# Design review: a minibinder for an octopus CS domain-containing protein

An exposed valine marks this site, a small nonpolar foothold on a target helix, with aspartates and glutamates along the helix, strands and loops around it. The target is a CS domain-containing protein from Octopus, and the sequence shown may be only one domain of it.

Target sequence: MSNSTMEVKEPESVITEEIDLLTVRVNLSIPGLHVKKSFMPFTKQKPHNAKVSVKFEERRLEVDVIIEKKNVNYQFKIKKLPGAIIDCAEQYEKDKIILTLTKKAEESWVASLDDGLETDI

The binder is a 79-residue minibinder that meets the target with a short N-terminal strand and two helices.

Starting design: QSARNRFSAGQFGGTPEAKRIRKFAIEAIKELLNRKKEVRELMEENKGNPKILAALQSIIDEIDEEYAEHLALYRLASQ

Predicted complex (target, then binder):
Amino acid sequence: MSNSTMEVKEPESVITEEIDLLTVRVNLSIPGLHVKKSFMPFTKQKPHNAKVSVKFEERRLEVDVIIEKKNVNYQFKIKKLPGAIIDCAEQYEKDKIILTLTKKAEESWVASLDDGLETDI
Amino acid sequence: QSARNRFSAGQFGGTPEAKRIRKFAIEAIKELLNRKKEVRELMEENKGNPKILAALQSIIDEIDEEYAEHLALYRLASQ
């Protein structure tokens, strides 16, 4: 029996917000994601029960979260962001991944976000 | 497998009133960005004049404040 076969799911919810002209925040709701408490606020904790891969390109964002105990692979892929990005920072909380995207230039994505971003699985 | 409509609106956010407010905020933000671009062009034309640059920077700061206000309005209309 192949143990590499997992149920592929989208995040329970995706909330993308423009923070300012250079910054967009993406909140991915990932049920079952566990992160240990930290007493050091500047230390970023990684989830202890999941393998997370975050990859980005100039206008592409891909997130894979594997939670082996639940036999699930959460995937979130955006083929074409509304604009170019130069960075994607990750923060993890219980049941949540927070991505902070830094835009290459000052611009607003609000109109595009209001229309909704196209994703693939 | 293509997913669309990743806009997440609460109960108010789906109403016609909220949609109209969001449209207003979007258009205001577009206008502010156009103004900001124009002011930056004036700053480039006046690089040698510190008093003009300071005045133009004050205008940029006001535009940034108005942008933040309309962005906040957009968020409220999305709940």

All structures here are computed, and every change in binding is a prediction rather than a measurement. Each step applies its edits to the working design, the best design up to that point, and is compared with it.

## Step 1: L33R

Leu33, on the binder's first helix, rests against target Leu21 and Ser108. With arginine in its place, predicted affinity falls sharply, and the edit is dropped. The variant has no reliable placement on the target, so its contacts are unknown. A long, charged side chain probably fits poorly in the space beside the target's nonpolar Leu21.

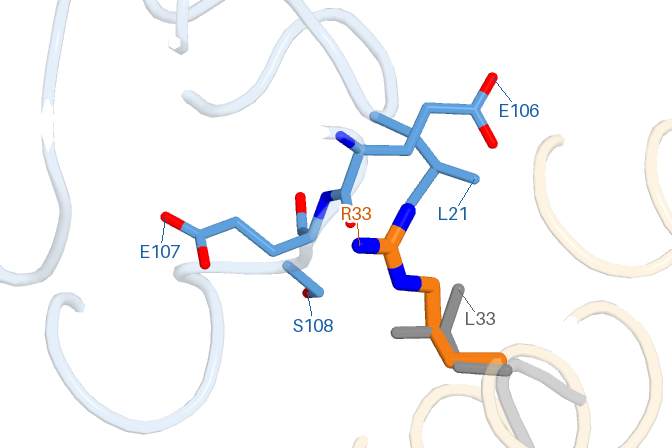
L33R laid onto the earlier design's pose, with the old side chain in gray, the new one in orange, and target Leu21, Glu106, Glu107 and Ser108 in blue. Each close-up shows one of several predicted models, with close polar atoms joined by dashes; only those that persist from model to model count as bonds in the text.

## Step 2: R75E

Arg75, on the binder's second helix, donates a hydrogen bond to the backbone of target Glu18. Changing it to glutamate brings a large fall in predicted affinity, so Arg75 stays. No dependable pose emerges. Glutamate would bring negative charge close to target Glu17 and Glu18, and repulsion from that pair is a likely cause.

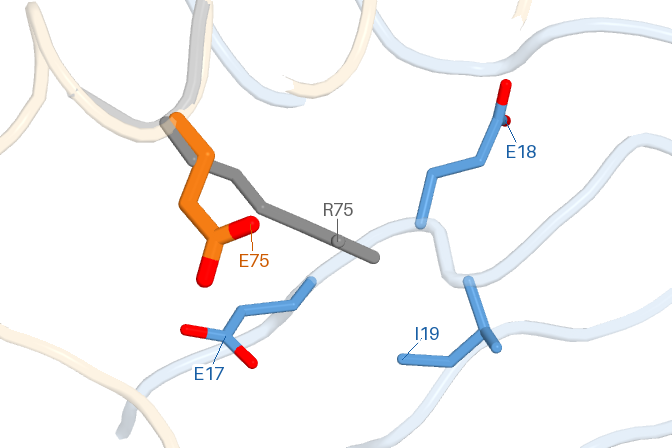
R75E laid onto the earlier pose, beside target Glu17, Glu18 and Ile19.

## Step 3: Y67F

Binder Tyr67, on the second helix, lies against target Asp20 and Leu21 and hydrogen-bonds to Glu18. Phenylalanine keeps the ring and removes the hydroxyl. Predicted affinity falls steeply, and the edit is set aside. The modelled complex is too uncertain to read, but since only the hydroxyl is missing, its bond to target Glu18 appears to matter.

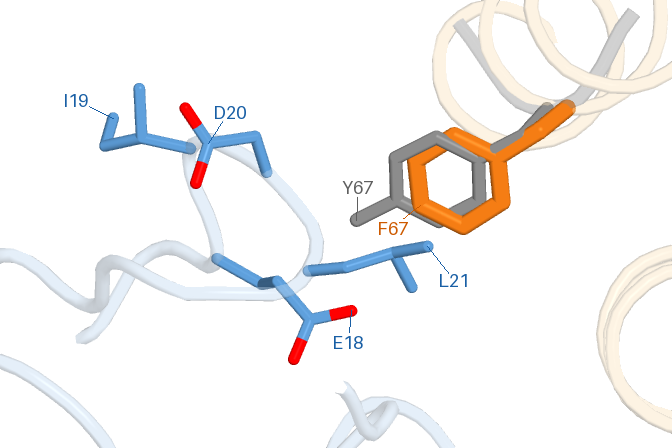
Y67F with target Glu18, Ile19, Asp20 and Leu21.

## Step 4: R40N

Asparagine replaces Arg40, which forms a salt bridge from the binder's first helix to target Glu106. The result is a large fall in predicted affinity, and the working design is unchanged. The variant finds no clear position on the target. Being neutral and much shorter, asparagine presumably lacks both the charge and the reach to hold this loop glutamate.

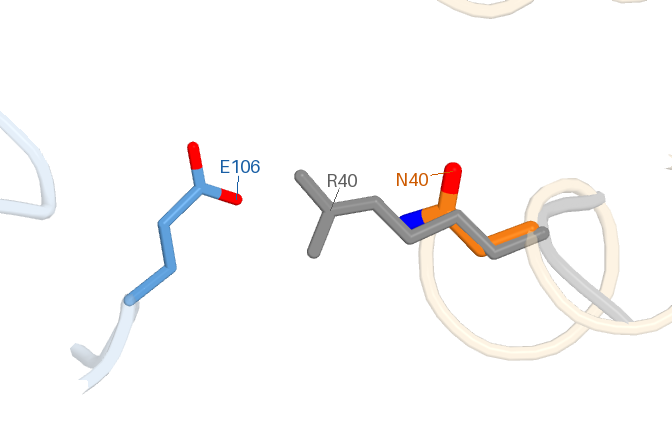
R40N laid onto the earlier pose, opposite target Glu106.

## Step 5: L71V

Leu71, on the binder's second helix, leans on target Glu18 and here becomes valine. Predicted affinity falls far below that of the working design, which keeps its leucine. There is no trustworthy pose to inspect. Valine may be too short to reach the target, and its branching next to the backbone also suits a helix less well.

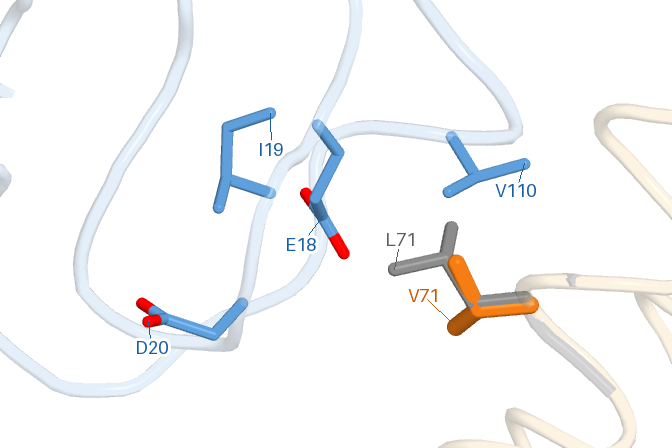
L71V laid onto the earlier pose, with target Glu18, Ile19, Asp20 and Val110.

## Step 6: Y67R

Arginine takes the place of binder Tyr67, which bonds to target Glu18 and sits against Asp20 and Leu21. Predicted affinity falls heavily, so the tyrosine remains. The binder's placement becomes uncertain. Although a positive charge could complement the nearby acids, it seems not to replace a flat ring with a hydroxyl held at its tip.

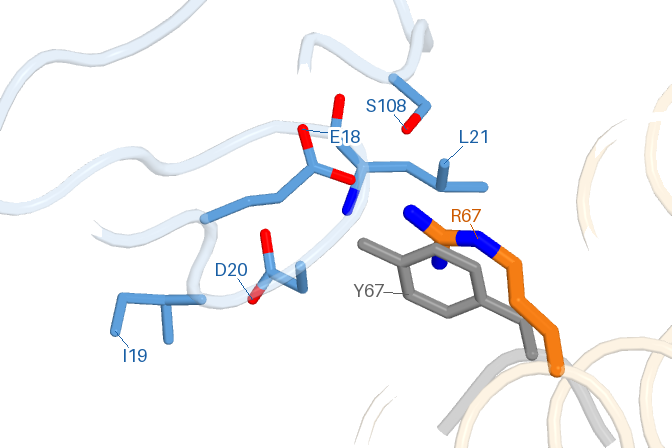
Y67R laid onto the earlier pose, among target Glu18, Asp20, Leu21 and Ser108.

## Step 7: R22H/I29N

Both edits lie on the binder's first helix, where Arg22 forms a salt bridge with target Asp114 and Ile29 grazes target Ser108 and Val110. Together they cause a large fall in predicted affinity, and neither is kept. No convincing pose results. Histidine is mostly neutral and would weaken the charge pairing, while asparagine puts a polar amide beside the target valine. This step alone cannot divide the loss between them.

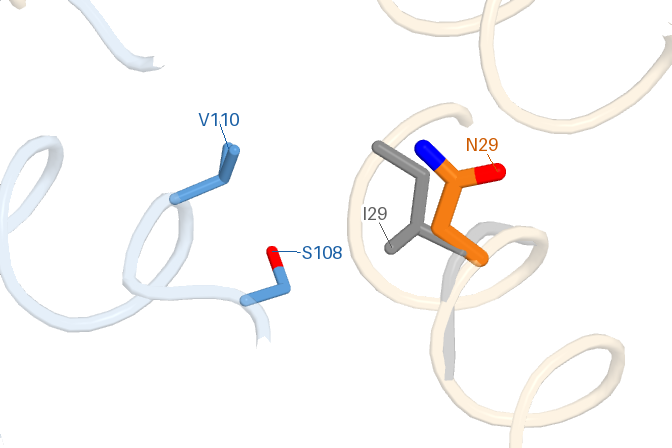
The I29N edit of R22H/I29N, laid onto the earlier pose near target Ser108 and Val110.

## Step 8: I26P

Binder Ile26, on the first helix, nestles against target Val110, Ala111 and Asp114. With proline there, predicted affinity falls sharply, and the edit is discarded. Pro26 still meets Val110 and Ala111, but the pose shifts. Binder Ile29 moves onto target Val110, while binder Arg22 loses its salt bridge to Asp114 and binder Ala3 its backbone pairing with Thr119. Proline cannot donate a helical hydrogen bond, so a distorted helix may explain these wider losses.

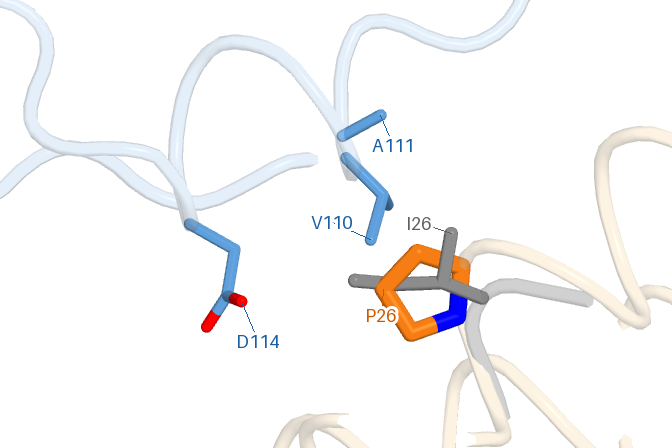
I26P against target Val110, Ala111 and Asp114.

## Step 9: K30D

Lys30, on the binder's first helix, makes only glancing contact with target Ala111. When it becomes aspartate, predicted affinity rises, and K30D enters the working design. Asp30 has no lasting contact with the target, so the contacts do not explain the gain. An altered charge balance within the binder is one possibility.

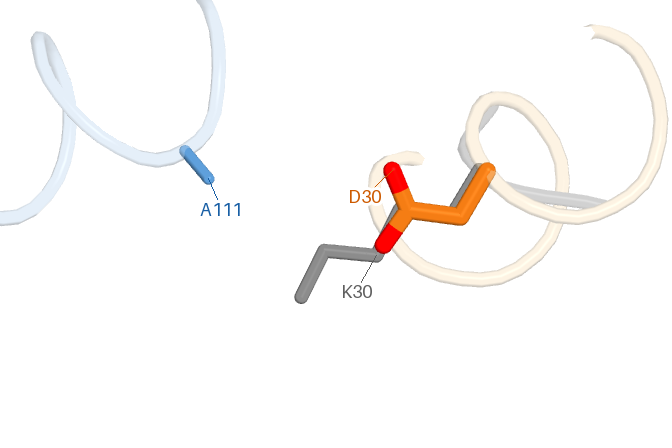
K30D near target Ala111.

## Step 10: Y74R

Tyr74, on the binder's second helix, lies against target Val110 and Asp114 and hydrogen-bonds to the latter. Swapping in arginine makes predicted affinity fall steeply, and Tyr74 is retained. Arg74 still touches Val110 and forms a salt bridge with Asp114. Binder Arg4 also gains a salt bridge to target Glu118, and binder Ala9 meets target Leu113. These gains give no account of the fall, though the rigid ring may supply a fit that flexible arginine cannot.

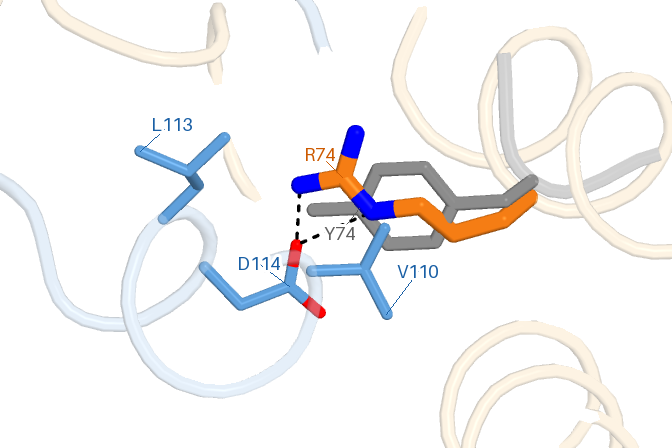
Y74R with target Val110, Leu113 and Asp114.

## Step 11: Q1N/R75Y

Gln1, at the tip of the binder's strand, skims target residues Glu118 to Ile121. In the working design, binder Arg75 rests on target Glu17 and Ile19, forms a salt bridge with Glu17 and bonds to the Glu18 backbone. With asparagine and tyrosine in their respective places, predicted affinity holds about level, and the pair is not adopted.

Asn1 brushes target Asp120 and Ile121. Tyr75 keeps the packing against Glu17 and the backbone bond, while binder Tyr67 loses a hydrogen bond to the backbone of target Leu21. Unless the edits offset each other, position 75 seems not to need a positive charge.

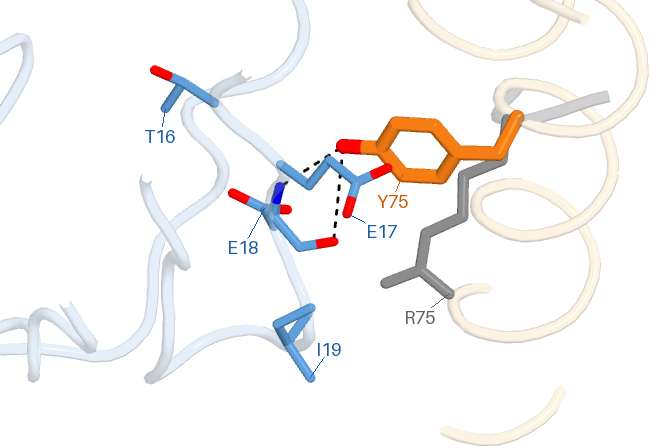
The R75Y edit of Q1N/R75Y, with target Thr16, Glu17, Glu18 and Ile19.

## Step 12: Q1F

Binder Gln1, in light contact with the target's Glu118 to Ile121 stretch, now becomes phenylalanine. Predicted affinity is essentially unchanged, and the working design keeps glutamine. Phe1 only just reaches target Thr119, and binder Phe7 gains a contact with target Leu113. The new ring apparently finds no pocket to fill at this end of the chain.

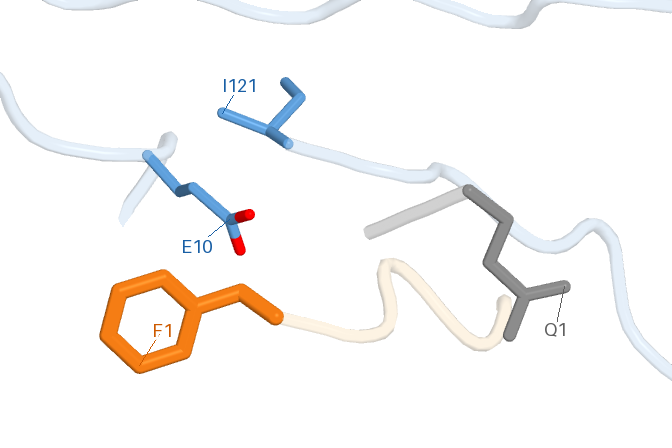
Q1F with the old binder laid onto the new pose, near target Glu10 and Ile121.

## Step 13: S2R/L33A

Ser2, on the binder's strand, has only faint contact with target Thr119 and Asp120 in the working design, while binder Leu33 sits against target Leu21 and Ser108. They become arginine and alanine. Predicted affinity rises, and both edits are carried forward with K30D.

Arg2 hydrogen-bonds to the backbone of target Gly116 and lies against Leu117, whereas Ala33 hardly reaches the leucine's former partners. The pose shifts and the strand takes a new register: binder Gln1 pairs backbone to backbone with target Thr119, and binder Ala3 pairs with target Leu117 while resting on Val14. Better strand pairing plausibly underlies the gain, and the smaller alanine may leave room for the move, but neither edit is tested alone.

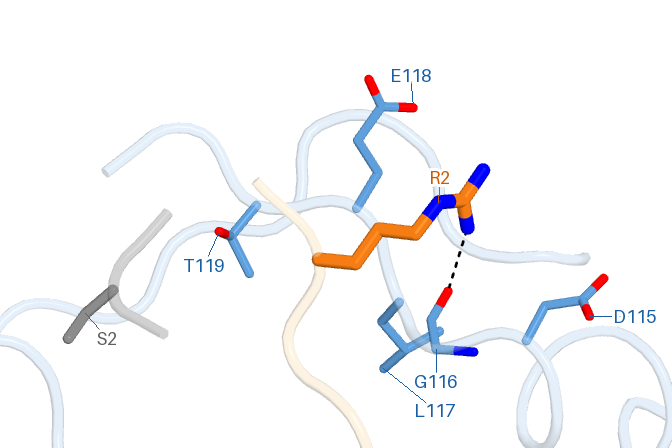
The S2R edit of S2R/L33A, with the old binder laid onto the new pose beside target Asp115, Gly116, Leu117, Glu118 and Thr119.

## Step 14: R75N

Asparagine replaces binder Arg75, which has a salt bridge to target Glu17 and a hydrogen bond to the Glu18 backbone. A rise in predicted affinity follows, and R75N joins the working design. Asn75 merely grazes Glu17, and binder Arg2 no longer rests on target Leu117. Since contacts are only lost, they leave the gain unexplained. Across the variants tried, this position appears to accept neutral or positive side chains and to disfavor an acid.

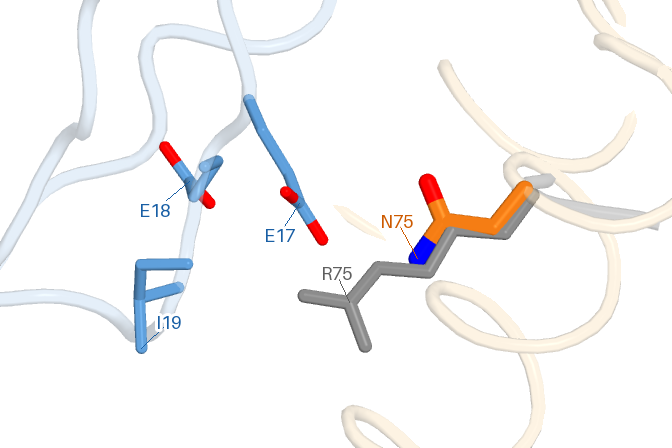
R75N beside target Glu17, Glu18 and Ile19.

## Step 15: Y67E

Binder Tyr67, still bonded to target Glu18 and lying against Asp20 and Leu21, is changed to glutamate. Predicted affinity falls by a wide margin, and the edit is rejected. The variant cannot be placed with any certainty. Repulsion from the target's acids may contribute, but phenylalanine and arginine also fare badly here, which suggests a need for ring and hydroxyl together.

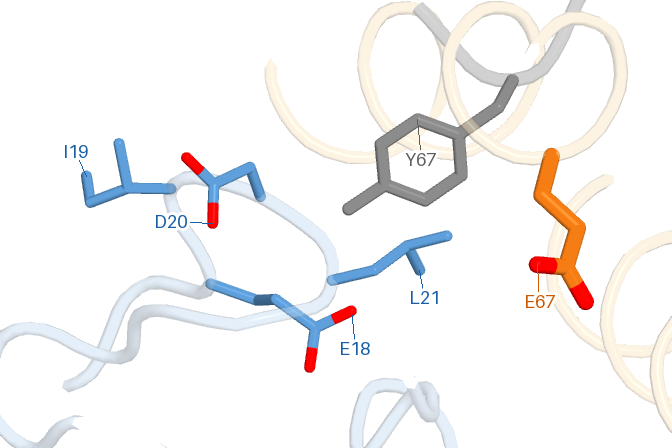
Y67E with target Glu18, Ile19, Asp20 and Leu21.

## Step 16: R22H

Binder Arg22, the salt-bridge partner of target Asp114, becomes histidine with no accompanying edit. Predicted affinity falls, so the arginine stays. His22 still reaches Asp114, now through a hydrogen bond. A mostly neutral ring probably holds this carboxylate less well than a fully charged group does.

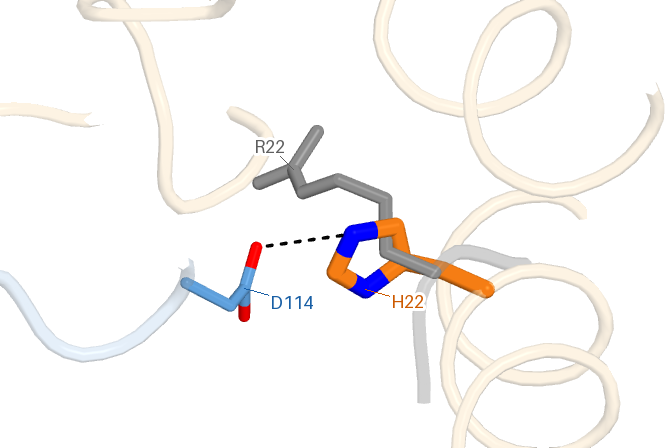
R22H facing target Asp114.

## Step 17: E69R

Glu69, on the binder's second helix, has no persistent contact with the target. Reversing its charge with arginine leaves predicted affinity about where it is, and the edit is not taken up. Arg69 likewise stays clear of the target. Added positive charge seems to do little at a position without a partner, even against so acidic a site.

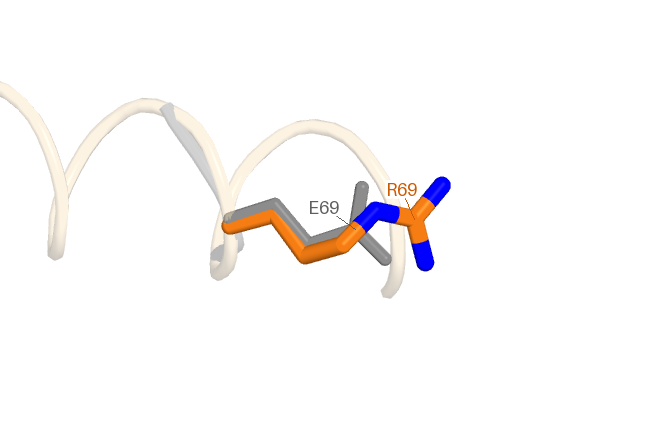
E69R, with no target residue close enough to be drawn.

## Step 18: I29N

In the working design, Ile29 on the binder's first helix sits against target Val110. With asparagine there as the sole edit, predicted affinity falls sharply, and the isoleucine is kept. No reliable pose remains. The likely cost is burying a polar amide against the valine, an effect that could also account for much of the fall in step 7.

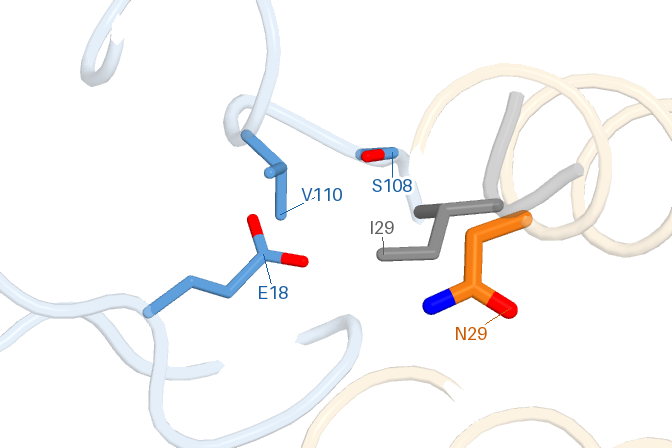
I29N with target Glu18, Ser108 and Val110.

## The resulting design

The best design overall carries S2R/K30D/L33A/R75N. Its predicted affinity is far above that of the start, and its interface is modelled with confidence.

Final design: QRARNRFSAGQFGGTPEAKRIRKFAIEAIDELANRKKEVRELMEENKGNPKILAALQSIIDEIDEEYAEHLALYNLASQ

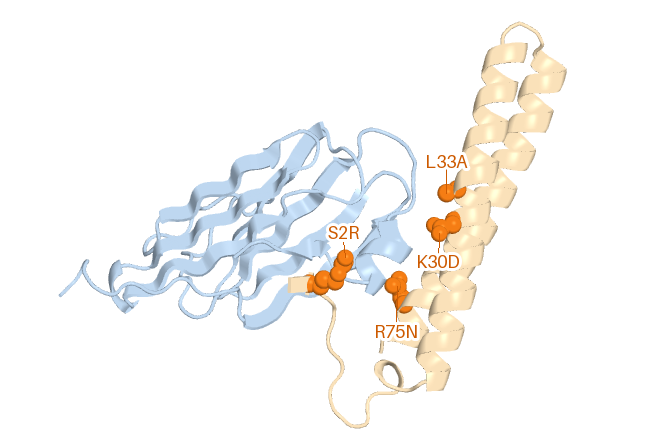
The whole final complex, with the target in pale blue, the binder in pale orange and the side chains that differ from the start as orange spheres.

## What this target wants from a binder

The predictions favor nonpolar cover for target Val110, supplied by binder Ile26, Ile29 and the ring of Tyr74, which also hydrogen-bonds to target Asp114. On the second helix they further favor tyrosine at 67, bonded to target Glu18 and lying against Asp20 and Leu21, and leucine over valine at 71. Around this center they favor long, positive side chains with specific partners: binder Arg22 for target Asp114, and binder Arg40 for target Glu106. Binder Lys36 also pairs with Glu106, although no step tests it.

The favored pose pairs the binder's strand with the backbone of target Leu117 and Thr119, setting binder Ala3 against target Val14. In the final model, binder Arg2 forms salt bridges with target Asp115 and Glu118, binder Gln1 bonds to target Glu10, and binder Arg4 bonds to the Asp115 backbone. Binder positions 1 and 69 tolerate the substitutions tried. Aspartate at 30 and asparagine at 75 are favored for reasons the contacts do not show, and alanine at 33 is supported only together with Arg2.

On the binder, the predictions argue against proline at 26, a polar amide at 29, arginine at 33 or 74, an acid at 75, replacing Tyr67, and trading Arg22 or Arg40 for shorter, neutral side chains.